# Interface mutations in an antibody Fv against an XRE family regulator

An arginine in a loop is the most distinctive residue of this site on the target, a bacterial transcriptional regulator of the XRE family. Both antibody chains, VH and VL, reach it, and nearby helices present a mixture of aliphatic and charged side chains. All complexes here are modelled, and all binding outcomes are predicted from them rather than measured.

Target sequence: MDEGAILQELGTRIRAQRKRIGLTQEALALVANVDRSYYGAVERGERNVTFTVLCRLCIALRCDVAALTEALPPGE

Starting design: VH: EVQLVESGGGLVQPGGSLRLSCAASGFTFSDYDMNWVRQAPGKGLEWVSWISYSGSSTYYADSVKGRFTISRDNAKNSLSLQMNSLRDEDTAVYYCARTGYGKYLPALDVWGQGTTVTVSS VL: DIQMTQSPSSVSASVGDRVTITCRASQGLLKLLAWYQQKPGKAPKFLIYAASNLASGVPSRFSGSGSGTDFTLTISSLQPEDFATYYCLQSLFLPSTFGGGTKVEIK

Predicted starting complex, target first:
Amino acid sequence: MDEGAILQELGTRIRAQRKRIGLTQEALALVANVDRSYYGAVERGERNVTFTVLCRLCIALRCDVAALTEALPPGE
Amino acid sequence: EVQLVESGGGLVQPGGSLRLSCAASGFTFSDYDMNWVRQAPGKGLEWVSWISYSGSSTYYADSVKGRFTISRDNAKNSLSLQMNSLRDEDTAVYYCARTGYGKYLPALDVWGQGTTVTVSS
Amino acid sequence: DIQMTQSPSSVSASVGDRVTITCRASQGLLKLLAWYQQKPGKAPKFLIYAASNLASGVPSRFSGSGSGTDFTLTISSLQPEDFATYYCLQSLFLPSTFGGGTKVEIK
Repeated sequence: MDEGAILQELGTRIRAQRKRIGLTQEALALVANVDRSYYGAVERGERNVTFTVLCRLCIALRCDVAALTEALPPGE
Repeated sequence: EVQLVESGGGLVQPGGSLRLSCAASGFTFSDYDMNWVRQAPGKGLEWVSWISYSGSSTYYADSVKGRFTISRDNAKNSLSLQMNSLRDEDTAVYYCARTGYGKYLPALDVWGQGTTVTVSS
Repeated sequence: DIQMTQSPSSVSASVGDRVTITCRASQGLLKLLAWYQQKPGKAPKFLIYAASNLASGVPSRFSGSGSGTDFTLTISSLQPEDFATYYCLQSLFLPSTFGGGTKVEIK
């Protein structure tokens, strides 16, 4: 299992959802009550978020956890 | 034309129940979070409830939590509000409203014309 | 919950007057604040989004400004059709919260 690839794909999906709803990284981090720099790193796949942090991000992103995690982990 | 139409309002006694409906047309309903907002006679707007685009997440004002249930049927383009244990203070015009996407987020960019609920002895 | 304090609660004004309405949030919203106009017996009408951008079809005499916690709606030259109640709304945080409203009345 390529953990880096999984985190990069999750970060890409998080970024896509944020852009779809029209929020800046600053606005998203504010709503999710996370540090802006940390949030940027999550979108780049540089952070292994906890499940509860992922849930807070989904609330801010106005989506379900399932929407971001579909087909993760991918088949090898 | 983007349109929301509420129905199901009426007169009900305290402790009673009522189910409101909102029919959506002119847009892809399943892409949008939805809201109920109410306005008591002579009073301001009060947000009541929210449901995510898929229906998997909901949120309620403290004043209605435990008594009201928001739901949606994306196959039928409909939003519902089940109101139980109604009280006099629930008397209001009830609006359904869409949370905007893109440049309009976060705003309620489309509103229905409302349906009136009267809770009276 | 985010508290939205709107002032004044009402204003009496004449056609042609400049009217200014303020909205203060208990927490920073960046620029993410909307304004609505409501006439008696009608649904609210979407007026301004993101503090300063006019919704489609809104006359240019309406303008909005502000960021953070302090926001202003201005009508530069009041017209007869502008007598209404105005509300600010934040929907960035759940629950969404409205200001208490400002009724603009003919003097």

Numbering is sequential along each chain and follows no antibody scheme. The arginine, target Arg62, lies against VH Trp50 and VL Leu94 and hydrogen bonds to the CDR-L3 backbone. Each candidate is compared with the baseline, the best design so far.

## VL Ser91 to Asp and VL Leu92 to Gln

Both original CDR-L3 residues hydrogen bond through their backbones to target Arg62, and the leucine also rests on target Leu23 and Val31. The pair is predicted to be severely damaging and is dropped. No reliable binding geometry emerges. Lost hydrophobic packing is a plausible cause, but the two effects cannot be separated.

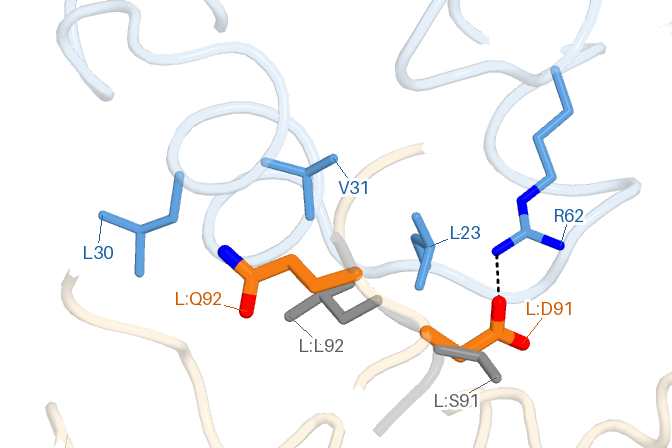
VL Ser91 to Asp and Leu92 to Gln, with old side chains gray, new ones orange, and target Leu23, Leu30, Val31 and Arg62 blue. Each close-up shows one of several predicted models, with close polar atoms joined by dashes; the description keeps to bonds found in a majority of the models.

## VH Trp50 to Glu and VL Leu92 to Gln

The same glutamine now accompanies replacement of the CDR-H2 tryptophan that lies against target Arg62. The modelled interface deteriorates sharply, and the starting design remains the baseline. Again the antibody cannot be placed with confidence. Suspicion falls on the shared glutamine, although it is never tested alone.

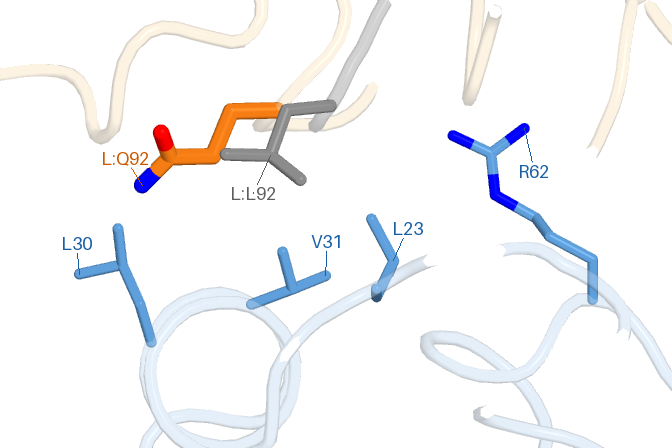
VL Leu92 to Gln, superimposed on the earlier design's pose, with target Leu23, Leu30, Val31 and Arg62.

## VH Leu105 to Gly and VL Leu32 to Glu

VH Leu105 in CDR-H3 grazes target Ile21 and Leu23, while VL Leu32 in CDR-L1 grazes target Leu23 and Ala27. Together the mutations are predicted to stabilize the complex greatly, and both enter the baseline.

The glutamate packs against target Leu23, the glycine lightly meets target Ile21 and Gly22, and VH Gly102 gains a backbone-to-backbone hydrogen bond with target Arg20. Removing bulk may let CDR-H3 settle against the target, though either mutation could supply the gain.

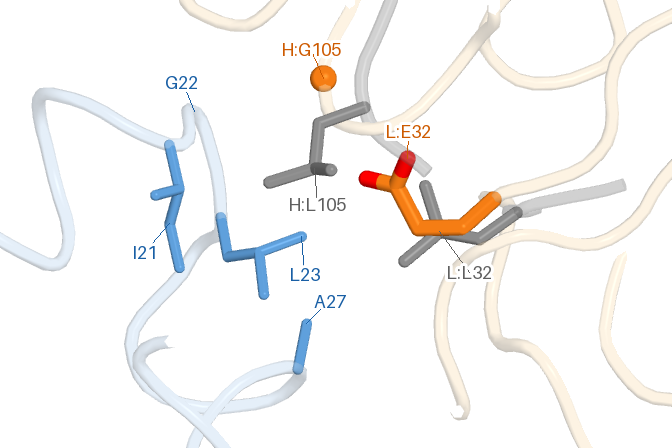
VH Leu105 to Gly and VL Leu32 to Glu, with target Ile21, Gly22, Leu23 and Ala27.

## VH Ser57 to Met

This CDR-H2 serine makes only marginal contact with target Cys63 and Asp64. The modelled interface improves, and methionine is carried forward. It lies against target Ile59 and Cys63, suggesting that a longer, nonpolar side chain covers surface that serine cannot reach.

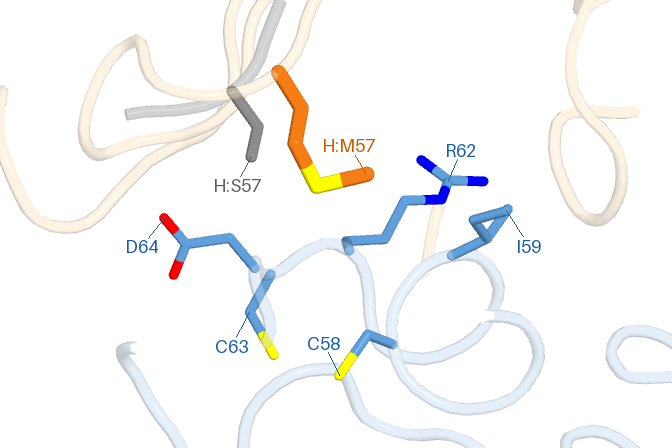
VH Ser57 to Met, with target Cys58, Ile59, Arg62, Cys63 and Asp64.

## VL Leu30 to Asn and VL Ser91 to Asp

VL Leu30 in CDR-L1 covers target Glu26, Ala27 and Leu30, and the VL Ser91 backbone bonds to target Arg62. This candidate is predicted to destabilize the complex strongly and is set aside.

The aspartate keeps the backbone bond and adds a salt bridge to that arginine, but the asparagine only skims the helix. VL Phe93 loses target Leu30, VH Met57 loses target Ile59, and CDR-H3 backbone bonding shifts from target Arg20 to Gly22. The lost packing may outweigh the new charge pair.

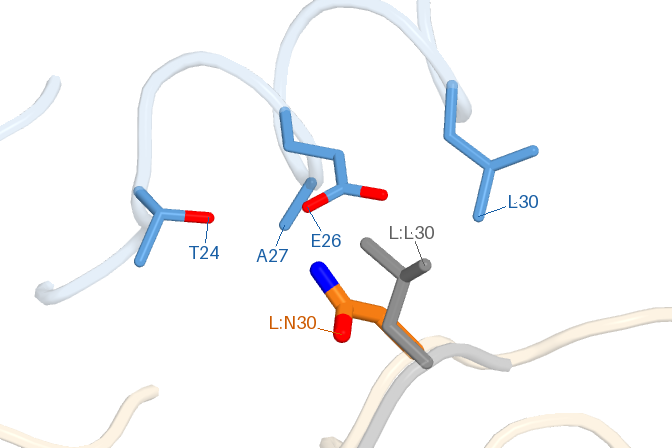
VL Leu30 to Asn, with target Thr24, Glu26, Ala27 and Leu30.

## VH Met57 to Ile and VH Gly105 to Tyr

The methionine contacts target Ile59 and Cys63, and the glycine sits at the edge of target Ile21 and Gly22. With both replaced, the modelled interface deteriorates, so the baseline stands.

Isoleucine meets target Cys63 and Asp64, while tyrosine contacts target Ile21 and Leu23 and both packs and hydrogen bonds with Arg62. However, VH Gly102 trades its bond to target Arg20 for one to Ile21, and VL Glu32 loses its packing on target Leu23. The ring may displace CDR-H3, or the branched isoleucine may fit less well.

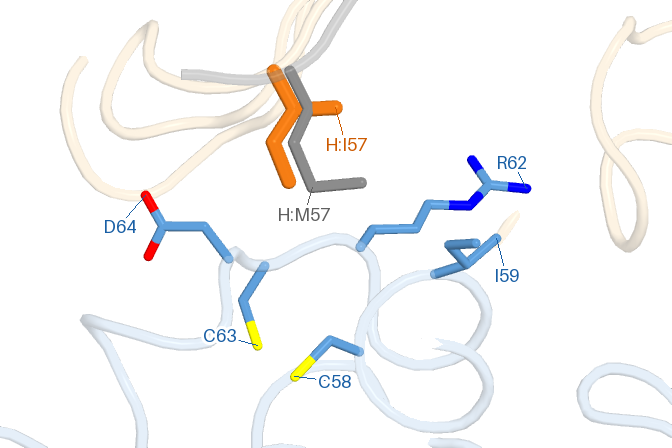
VH Met57 to Ile, with target Cys58, Ile59, Arg62, Cys63 and Asp64.

## VH Asp33 to Asn

In the baseline, this CDR-H1 aspartate just reaches target Arg62. Its neutral counterpart is predicted to be damaging and is not kept.

Asparagine brushes target Ile21 and Arg62. VH Asp31 gains a salt bridge to target Arg20 and VH Met57 shifts from target Ile59 to Arg62, while VH Ser56 loses its bond to target Asp64 and VH Tyr101 its packing on target Ile21. Since size hardly changes, negative charge probably matters near the target's arginines.

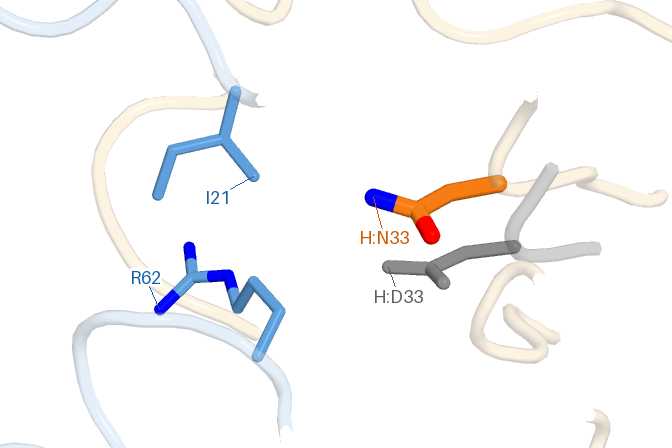
VH Asp33 to Asn, with target Ile21 and Arg62.

## VH Tyr101 to Gly

This CDR-H3 tyrosine rests against target Arg20 and Ile21. Removing its side chain is predicted to be advantageous, and glycine joins the baseline. Only faint contact with those residues remains, while VH Met57 gains packing on target Arg62 and VH Ser56 loses its hydrogen bond to target Asp64. These contacts do not readily explain the gain, which may reflect a less constrained loop.

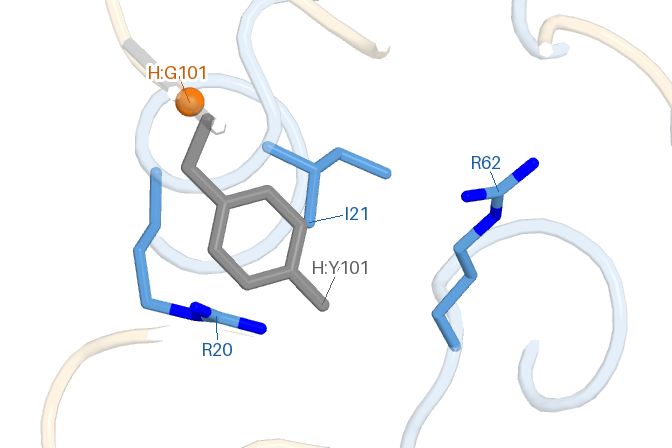
VH Tyr101 to Gly, with target Arg20, Ile21 and Arg62.

## VH Asp31 to Trp

VH Asp31 in CDR-H1 hydrogen bonds through its backbone to target Arg20. The modelled interface is essentially unchanged, and aspartate stays. Tryptophan makes the same bond, as is reasonable for an interaction that does not use the side chain.

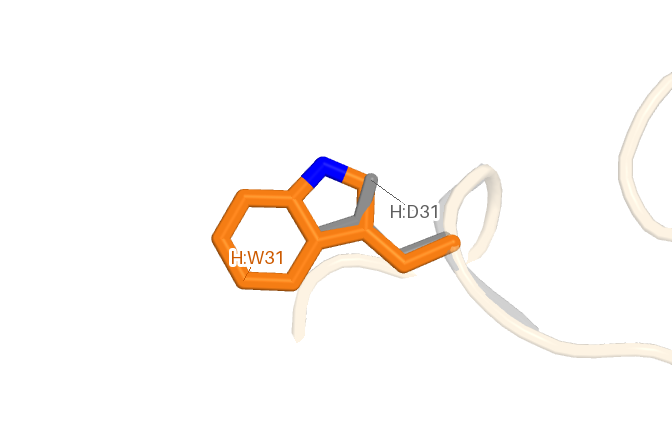
VH Asp31 to Trp, with no target residue near enough to draw.

## VH Gly101 to Trp and VL Glu32 to Val

The glycine lightly touches target Arg20 and Ile21, and the glutamate lies against target Leu23. A large destabilization of the complex is predicted, and neither mutation is retained.

Tryptophan packs against target Arg20 and VH Ser56 regains its bond to target Asp64, but valine scarcely reaches target Leu23. A penalty for bulk at VH position 101 would agree with the tyrosine result, although the shorter, uncharged valine may also contribute.

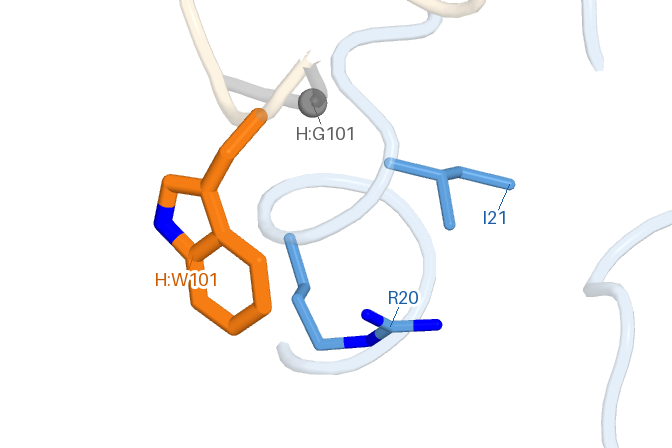
VH Gly101 to Trp, with target Arg20 and Ile21.

## VH Asp33 to Tyr and VH Pro106 to Glu

In the current baseline, VH Asp33 forms a salt bridge with target Arg20, and VH Pro106 in CDR-H3 sits against target Leu23. The modelled interface deteriorates greatly, leaving the baseline in place.

Tyrosine packs on target Ile21 and Arg62 and hydrogen bonds to target Gln17 and the backbone of Leu61 and Arg62. Salt bridges link the glutamate to target Arg62 and VH Asp31 to target Arg20. These additions apparently cannot replace the original charge pair, the proline's packing and rigidity, or both.

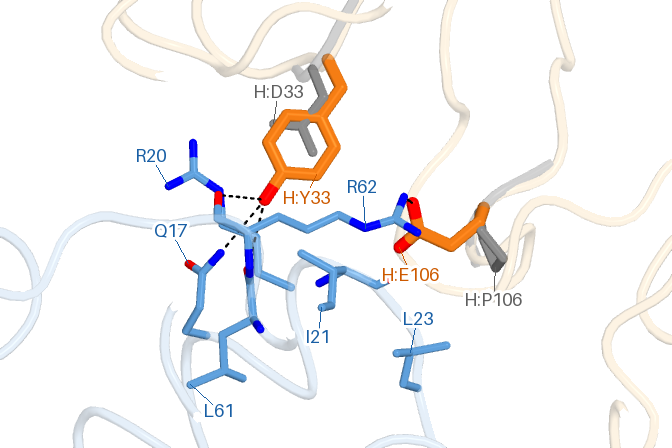
VH Asp33 to Tyr and Pro106 to Glu, with target Gln17, Arg20, Ile21, Leu23, Leu61 and Arg62.

## VH Tyr104 to Val

This CDR-H3 tyrosine has no persistent contact with the target. Valine is predicted to be tolerated, without a gain that would change the baseline. It likewise makes no lasting contact, which probably explains the indifference.

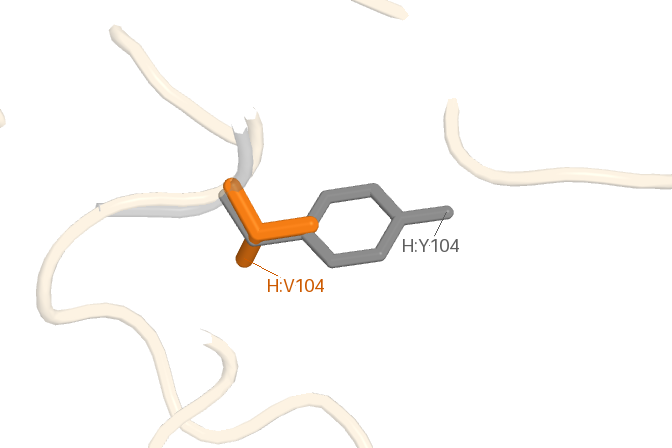
VH Tyr104 to Val, with no target residue close enough to show.

## VH Met57 to Leu

The methionine now lies against target Arg62 and Cys63. With leucine the modelled interface holds about level, and methionine is retained. Leucine touches the same residues, so either nonpolar side chain seems able to cover this patch.

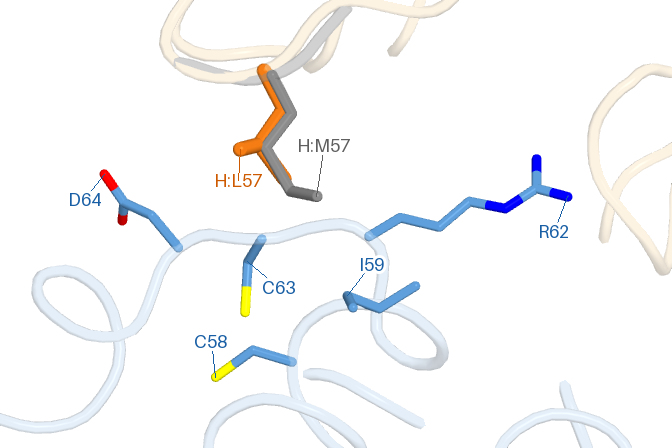
VH Met57 to Leu, with target Cys58, Ile59, Arg62, Cys63 and Asp64.

## VL Leu94 to Ile

This CDR-L3 leucine flanks target Arg62. The mutation is predicted neither to stabilize nor to destabilize the complex appreciably, so leucine stays. Isoleucine preserves the contact, presumably offering the arginine a similar hydrocarbon surface.

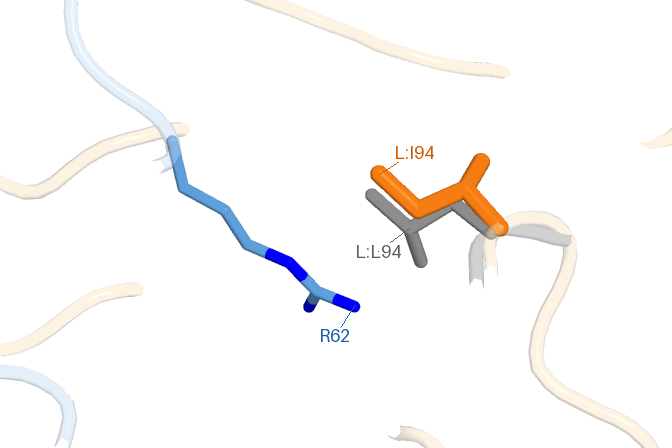
VL Leu94 to Ile, with target Arg62.

## VH Asp31 to Ser

The aspartate's contact is its backbone hydrogen bond to target Arg20. Serine is predicted to be tolerated but is not adopted. It only grazes the arginine, suggesting that even the backbone bond contributes little.

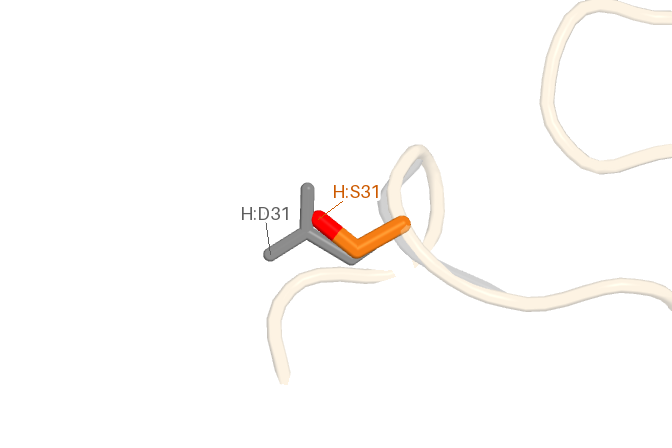
VH Asp31 to Ser, with no target residue within drawing range.

## VH Ser56 to Lys

This CDR-H2 serine rests on target Asp64. The modelled interface is much the same with lysine, and the baseline is kept. Lysine also packs against the aspartate but forms no salt bridge, which may be why the opposite charge brings no benefit.

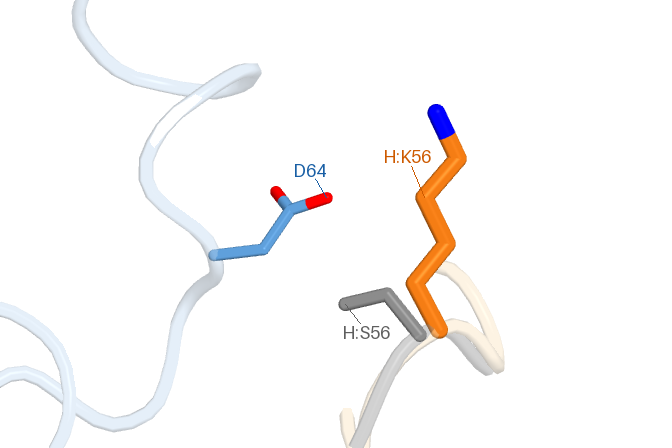
VH Ser56 to Lys, with target Asp64.

## The resulting design and the target's preferences

The best design carries VH Ser57 to Met, Tyr101 to Gly and Leu105 to Gly, together with VL Leu32 to Glu. Its modelled interface improves greatly on that of the starting design and is predicted with confidence.

Final sequence: VH: EVQLVESGGGLVQPGGSLRLSCAASGFTFSDYDMNWVRQAPGKGLEWVSWISYSGSMTYYADSVKGRFTISRDNAKNSLSLQMNSLRDEDTAVYYCARTGGGKYGPALDVWGQGTTVTVSS VL: DIQMTQSPSSVSASVGDRVTITCRASQGLLKELAWYQQKPGKAPKFLIYAASNLASGVPSRFSGSGSGTDFTLTISSLQPEDFATYYCLQSLFLPSTFGGGTKVEIK

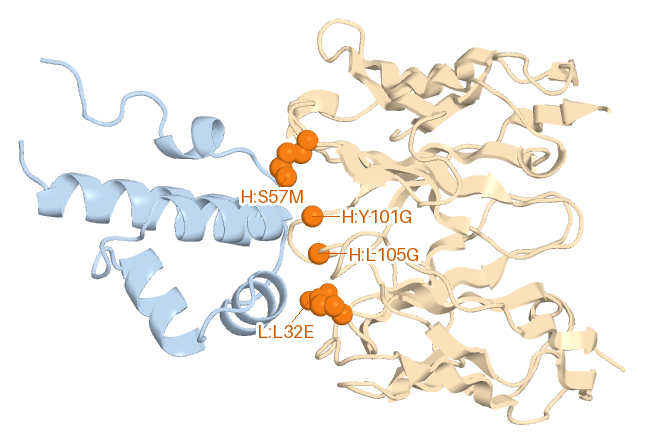
The whole final complex, with the target pale blue, the binder pale orange and side chains that differ from the start as orange spheres.

The predictions favor a binder that surrounds target Arg62 with VH Trp50, the backbone of VL Ser91 and Leu92, methionine or leucine at VH position 57, and leucine or isoleucine at VL position 94. They also favor nonpolar cover over target Leu23, Ala27, Leu30 and Val31, supplied by VL Leu30, Leu92 and Phe93 and VH Pro106, although the evidence here comes from contacts and paired mutations.

Near target Arg20, the preferred residues are aspartate at VH position 33 and glycine at VH position 101, with the VH Gly102 backbone bonding to the target. Glycine at VH position 105 and glutamate at VL position 32 are favored as a pair. VH positions 31, 56 and 104 accept the replacements tried.

The predictions argue against polar substitutes for the hydrophobic contact residues, aromatic bulk at VH position 101 and perhaps 105, and loss of charge at VH position 33. Candidates that gain a salt bridge to target Arg62 while giving up existing packing are predicted to fare much worse.